Designing a nanobody against a phage protein

The target is a phage protein, with this sequence: MSNTETMTKTSFADYVATQDARNTIQLNIRKYCLMLCDALLMDIERQHPNSGYKFFIEEGRKYHKIVMTDCGGSNSVHAFVDKKTGEVFKPASWKAPAKIVRYNLLSIESREQCFERADWAGGYLYVR

The starting nanobody, numbered sequentially along its chain, is: QVQLQESGGGLVQPGGSLRLSCAASGDISRRSVVGWYRQAPGHQRELVAVKSSSGYRSYTESVKGRFTISRDNARKMVYLQMNSLKPEDTAVYYCNALILRRGGLPITFYEYWGQGTQVTVSS

The two are predicted to dock like this:
């Protein structure tokens, strides 16, 4: 079975070999979402010290929303993360992600790229 | 480099309580996500609890309502209060910290692990 480019969810063997990982996959995804929030905050603070901006998670049925609060208290959706798969999407609207997966937080390489490229303005979420 | 050291494990009867402590040798108060993992014999290590630097907490389902993660930034400590312990909670518990690289580009996290502390819940 060849699965080198597929998100490791299709390597169900990783899940099966770590039965307890199934019990904590959603917690791991939430952990990575919290790390993304911290990375985004660091990015804006480097560019705009004392900006007053905040990043937090708003949990929905299917997705975590990564929400940005500006200094005036207005909220916007920065990204969506699928709670079960770890797939990261840019927003299409307040309630819905765009369709194309940009990153996957359960894939080590993709997750590292996501954190390394994290950009408070969202540029890292665009496909050319 | 940050070193993490757990303490507070031991033998406890079902229904009992333990408080795990994790001492950090460096600054973990800013730009970090801390957590506790556990590993039972024959199982892979699983994430039990996580707390962001902004204060958000989350727990694996089997411990919700019984376990509480907290941190004391002034003392560089992370805690796991474990109440209503069950035999299923028997495991080695590990402290974990993911700390942002200061001021650098690209943005990266350094991950640190403690050595583990044994918790045994048995009559």
């Amino acid at each position: 079975m060849s699965n080198t480019e597929t998100m490791t969810k299709t390597s169900f063997a990783d899940y099966v070999a770590t039965q307890d990982a199934r019990n904590t996959i959603q917690l791991n995804i939430r952990k990575y979402c919290l790390m993304l929030c911290d990375a985004l905050l660091m990015d804006i603070e480097r560019q705009h010290p004392n900006s007053g901006y905040k990043f937090f998670i708003e949990e929905g049925r299917k997705y975590h929303k990564i929400v940005m609060t500006d200094c005036g208290g207005s909220n916007s959706v920065h990204a969506f993360v699928d709670k079960k798969t770890g797939e990261v999407f840019k927003p299409a609207s307040w309630k819905a992600p765009a369709k194309i997966v940009r990153y996957n937080l359960l894939s080590i390489e993709s997750r590292e790229q996501c954190f390394e490229r994290a950009d408070w303005a969202g540029g890292y979420l665009y496909v050319r | 480099q940050v070193q993490l050291q757990e303490s507070g494990g031991g033998l406890v009867q079902p229904g009992g309580s333990l408080r795990l402590s994790c001492a950090a040798s460096g600054d973990i108060s800013r730009r970090s996500v801390v957590g506790w993992y556990r590993q039972a014999p024959g199982h892979q290590r699983e994430l039990v609890a996580v707390k962001s630097s902004s204060g958000y907490r989350s727990y694996t389902e089997s411990v919700k309502g019984r376990f509480t993660i907290s941190r004391d930034n002034a003392r560089k400590m992370v805690y796991l209060q474990m109440n209503s312990l069950k035999p299923e909670d028997t495991a080695v518990y590990y402290c974990n910290a993911l700390i942002l690289r200061r001021g650098g580009l690209p943005i990266t996290f350094y991950e640190y692990w403690g050595q583990g502390t044994q918790v045994t819940v048995s009559s």

All structures and binding outcomes here are computed predictions that only experiments could confirm.

Does T108->K give this binder better predicted affinity than the starting sequence has?

Result: Yes, better predicted affinity. In the binder's CDR3, T108 rests against target E116, whereas the lysine only grazes it. Binder F109 also trades target M35 for E112. A positive charge near these glutamates may help, although no salt bridge appears. This candidate becomes the parent sequence, the design that further mutations build on.

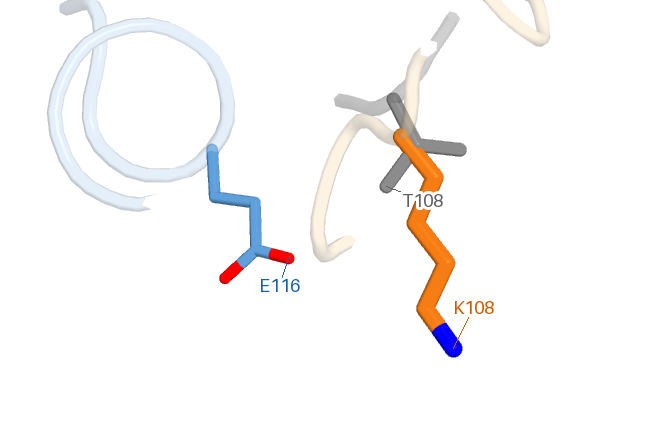
T108->K beside target E116, with the old side chain in gray, the new one in orange and the target in blue. The close-ups each come from a single predicted structure, whose polar contacts are dashed; a bond that most other predictions lack is treated as absent in the text.

How does the L100->I candidate stack up against the parent sequence on binding?

Result: Behind it, by prediction. Both side chains at this CDR3 position lie against target M35, D38, A39 and M42, while binder F109 shifts from target E112 to M35 and A39. These contacts do not explain the loss, though isoleucine's branch near the backbone may fit the helix less comfortably. L100 stays.

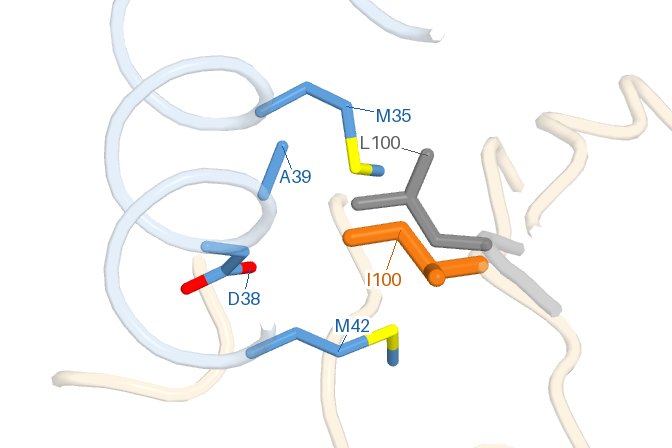
L100->I with target M35, D38, A39 and M42.

What is the expected binding outcome of L98->N relative to the parent sequence?

Result: Likely much improved. In CDR3, L98 touches target K31, Y32 and M35, and asparagine keeps only M35. Hydrogen bonds form from binder N96 to target K31 and from binder E46 to target T24, although binder Y37 loses its bond to target N28 and binder L100 loses some packing. Replacing a greasy side chain may give the charged tip of K31 more suitable polar surroundings. The mutation is carried forward.

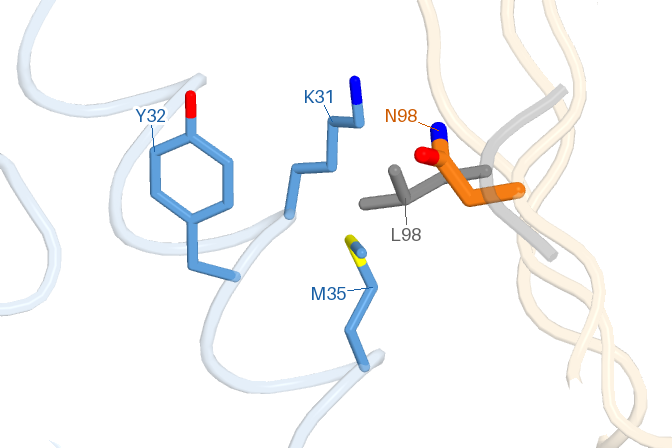
L98->N with target K31, Y32 and M35.

Would a candidate with R31->S, Y56->S and Y59->Q be preferred over the parent sequence for engaging the target?

Result: No, the parent sequence is predicted to bind better. In CDR1, serine gives up R31's salt bridge to target E45 and its packing against M42. In CDR2, Y56's contacts with target R30 and L34 give way to a hydrogen bond to R30, while position 59 still only skims target L27. Binder S32 gains a hydrogen bond to target D38. Losing the long arginine or the ring at 56 could be costly, but their effects cannot be separated here. None of these mutations is kept.

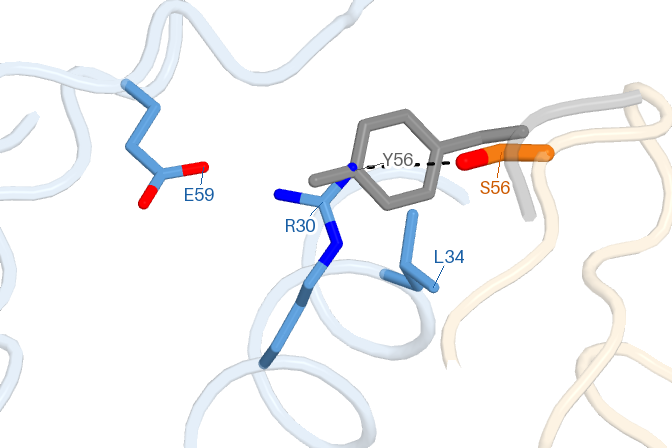
Y56->S with target R30, L34 and E59.

Is the L105->Y candidate worth pursuing for binding?

Result: Not for binding, which is predicted to be about unchanged. Leucine and tyrosine at this CDR3 position both just brush target R46, so the ring seems to find little extra surface. Elsewhere, binder E46 loses its hydrogen bond to target T24, and binder K64 nears the similarly charged target R30, without evident cost. L105 stays.

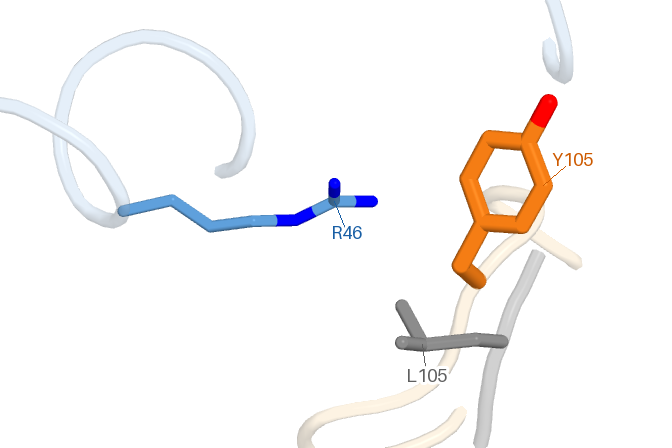
L105->Y with target R46.

Do S52->N, S54->G and P106->L together give this binder better affinity than the parent sequence has?

Result: Yes, better modelled affinity. In CDR2, position 52 stays against target L34, and position 54 has no lasting contact before or after. In CDR3, leucine loses P106's faint touch on target E116. The new packing lies elsewhere: binder Y56 reaches target I57 and binder L100 regains target A39, though binder R102 approaches the positive target R46. The loops may settle more favorably, but no single mutation can take the credit. All three enter the parent sequence.

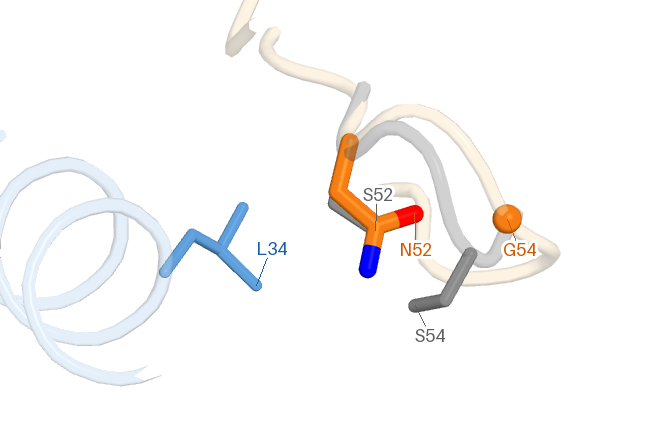
S52->N and S54->G with target L34.

How does a candidate with R31->F, N52->S and S58->D compare with the parent sequence on binding?

Result: It is predicted to fall behind. In CDR2, D58 replaces a hydrogen bond to target R30 with a salt bridge and also meets target L27, while S52 still touches target L34. In CDR1, F31 loses the arginine's hold on target M42 and E45, which the binder's own R30 takes over. Binder V50, Y56 and L100 each lose some packing. A new salt bridge evidently does not guarantee a net gain, and the responsible mutation is unclear. The parent sequence stands.

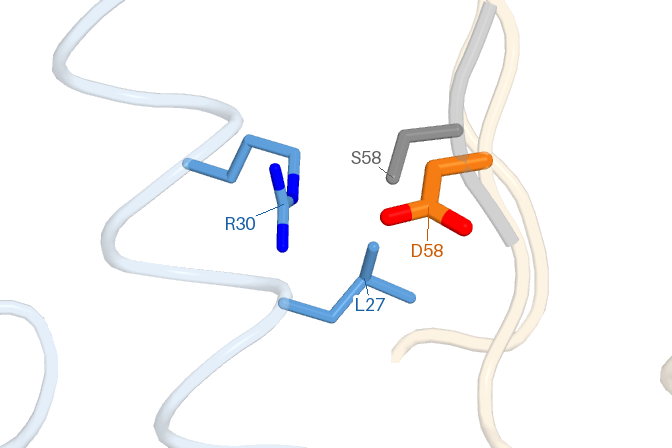
S58->D with target L27 and R30.

What binding outcome is expected from F109->V relative to the parent sequence?

Result: Likely comparable. Valine at this CDR3 position reaches target M35 and F115 just as phenylalanine does, which suggests that this hydrophobic patch does not require an aromatic partner. F109 is retained.

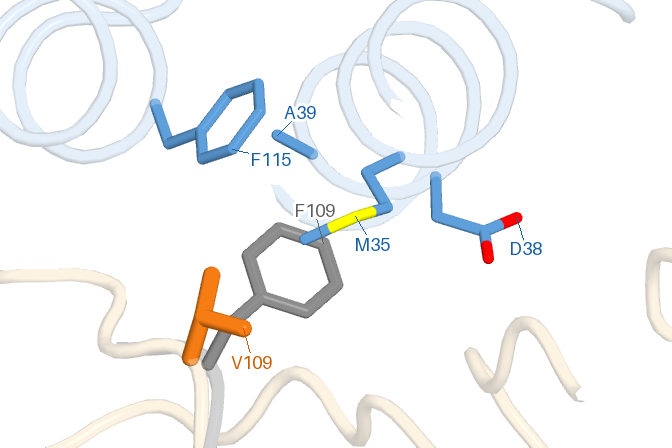
F109->V with target M35, D38, A39 and F115.

Would the Y56->F candidate be preferred over the parent sequence for engaging the target?

Result: No, computed binding favors the parent sequence. In CDR2, Y56 lies against target L34 and I57. Phenylalanine keeps L34 but exchanges I57 for the target's own F56, and binder R31 picks up target D38. Since only a hydroxyl is removed, that group may help position the ring or suit a partly exposed site. Y56 stays.

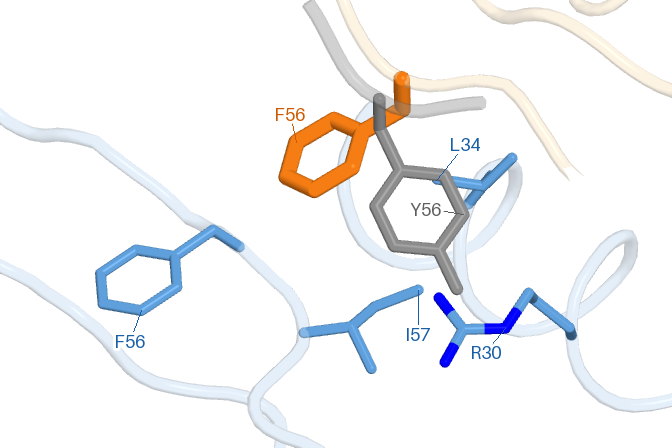
Binder Y56->F with target R30, L34, F56 and I57.

Is the N52->L candidate worth pursuing for binding?

Result: No, it is predicted to bind worse. Either residue at this CDR2 position touches target L34, but the surroundings change. Binder V33 moves from target L34 to K31, binder L47 leaves target N28, and binder E46 loses its hydrogen bond to target T24. New polar links, from binder R31 to target D38 and binder Y37 to target N28, apparently do not compensate. Leucine may nudge the binder into a poorer fit, and N52 is retained.

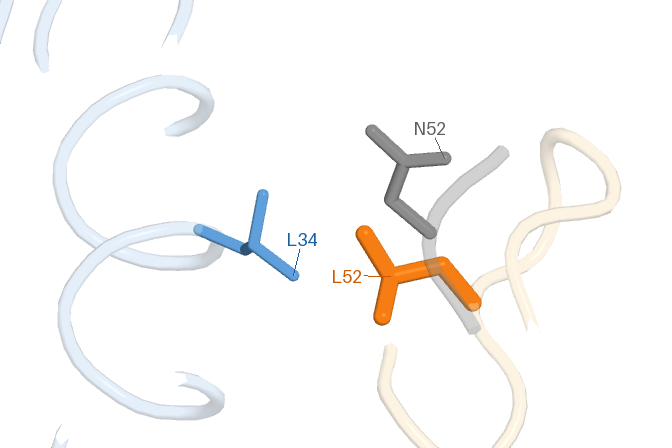
N52->L with target L34.

Do Y56->W, L105->M and I107->L give this binder better affinity than the parent sequence has?

Result: No, poorer predicted affinity. In CDR2, tryptophan keeps target L34 and I57 and adds R30. In CDR3, methionine loses L105's contact with target R46, while position 107 remains against target A39 and M42. The bulkier ring, the lost contact or the altered branching could each matter, and this candidate cannot distinguish them. All three mutations are dropped.

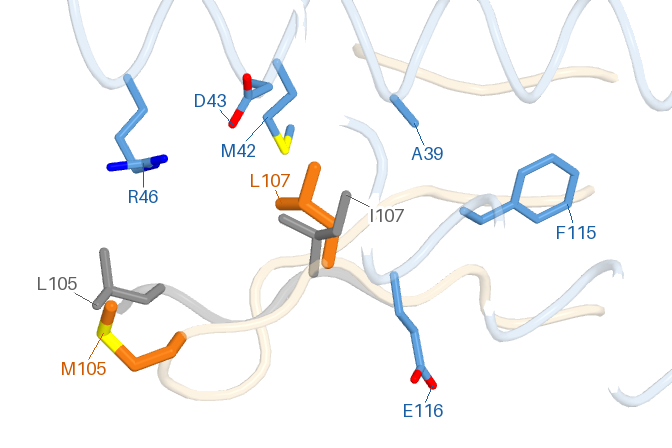
I107->L and L105->M with target A39, M42, D43, R46, F115 and E116.

How does the F109->A candidate stack up against the parent sequence on binding?

Result: Roughly level in the prediction. Alanine in CDR3 still meets target F115 but no longer reaches M35. Binder L100 shifts from target M42 to M35, perhaps covering for the missing ring, and binder R102 also leaves M42. Bulk at 109 seems to add little. The parent sequence is unchanged.

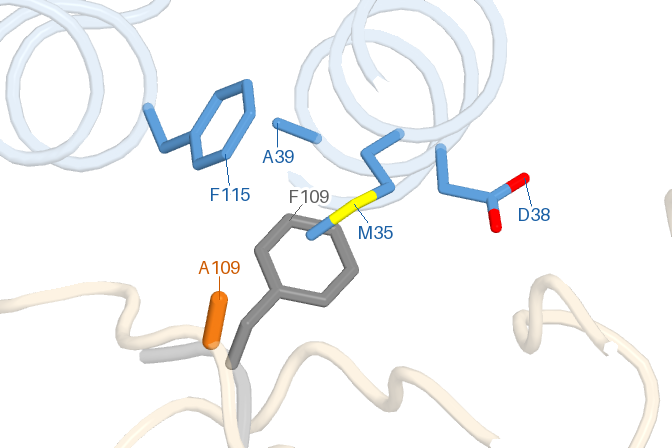
F109->A with target M35, D38, A39 and F115.

What is the expected binding outcome of S58->N relative to the parent sequence?

Result: Likely comparable. In CDR2, S58 forms a hydrogen bond to target R30, whereas asparagine leans on target L27 and R30. Binder R31 also gains contact with target D38. The added packing may roughly offset the lost bond. S58 stays.

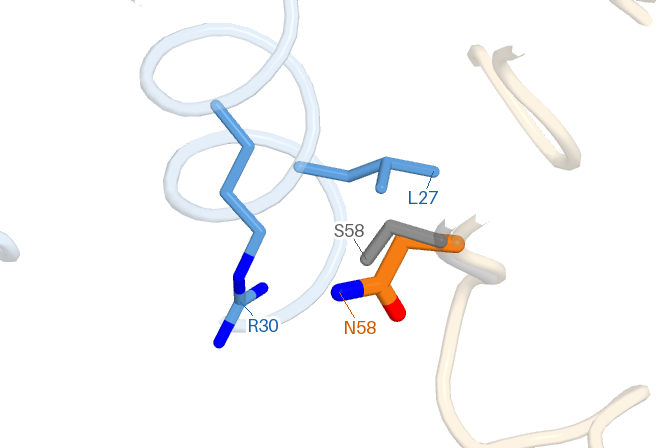
S58->N with target L27 and R30.

Would the R102->M candidate be preferred over the parent sequence for engaging the target?

Result: No, neither is predicted to bind better. Methionine preserves this CDR3 position's packing against target M42 and R46 and removes the positive charge beside R46, while binder I107 loses target A39. Either the repulsion is mild, as it can be in water, or the lost packing cancels the relief. R102 stays.

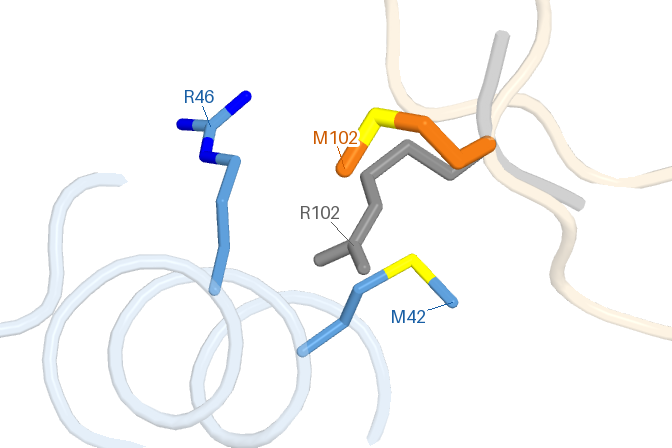
R102->M with target M42 and R46.

Is the N52->I candidate worth pursuing for binding?

Result: No, it is predicted to bind far worse. Isoleucine in CDR2 still meets target L34, but binder V33 and V50 both lose that residue. The hydrogen bond from binder E46 to target T24 also goes, while binder L106 gains target E116. As with leucine, a hydrophobic replacement seems to disturb its neighbors, and branching near the backbone may aggravate this. N52 is retained.

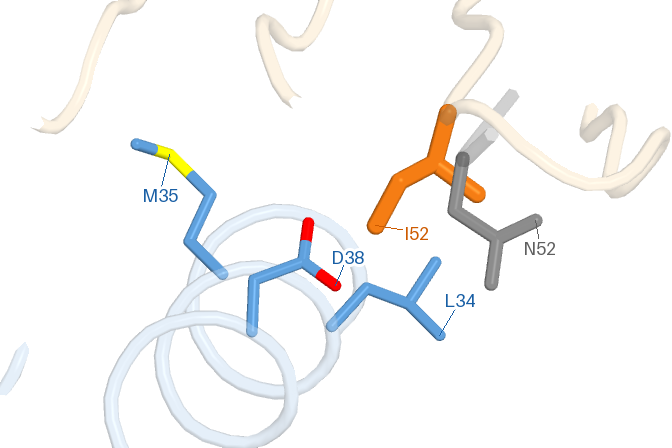
N52->I with target L34, M35 and D38.

Does F109->S give this binder better affinity than the parent sequence has?

Result: No, about equal computed affinity. Serine makes only glancing contact with target M35 and F115, where the CDR3 ring sits in the parent sequence. Binder L100 again picks up target M35, and binder R102 leaves target M42. Tolerance of even a small polar residue suggests that this position contributes little. F109 stays.

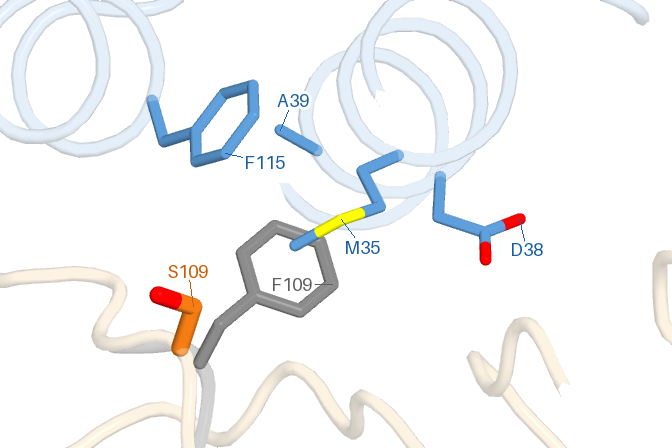
F109->S with target M35, D38, A39 and F115.

The best design overall carries S52->N, S54->G, L98->N, P106->L and T108->K, and is predicted to bind far better than the start, with a confidently modelled interface. Its sequence is: QVQLQESGGGLVQPGGSLRLSCAASGDISRRSVVGWYRQAPGHQRELVAVKNSGGYRSYTESVKGRFTISRDNARKMVYLQMNSLKPEDTAVYYCNANILRRGGLLIKFYEYWGQGTQVTVSS

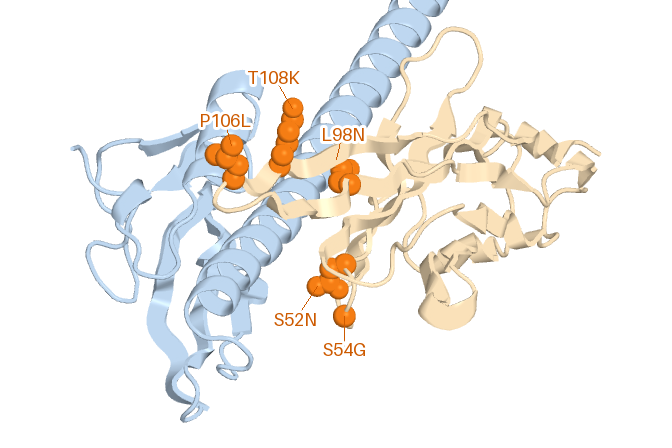
The final complex, with the target in pale blue, the binder in pale orange and the side chains that differ from the start as orange spheres.

The predictions favor a binder that covers the target's helical patch of L34, M35, A39 and M42 while offering polar partners to the charges around it. Binder V33, V50, Y56, L100 and I107 supply much of that cover. Binder Y37 and E111 pair with target K31, and binder R31 with target E45. Both candidates that replace R31 fare worse, though each carries other mutations.

The clearest predicted preferences in the binder are polar asparagine over leucine at 98, lysine over threonine at 108, leucine over isoleucine at 100, and tyrosine over phenylalanine at 56. N52, G54 and L106 help as a group. Position 109 accepts smaller side chains, and asparagine at 58, methionine at 102 or tyrosine at 105 makes little difference. Above all, the predictions argue against branched hydrophobic residues at 52 and leucine at 98, even though both positions touch hydrophobic residues on the target.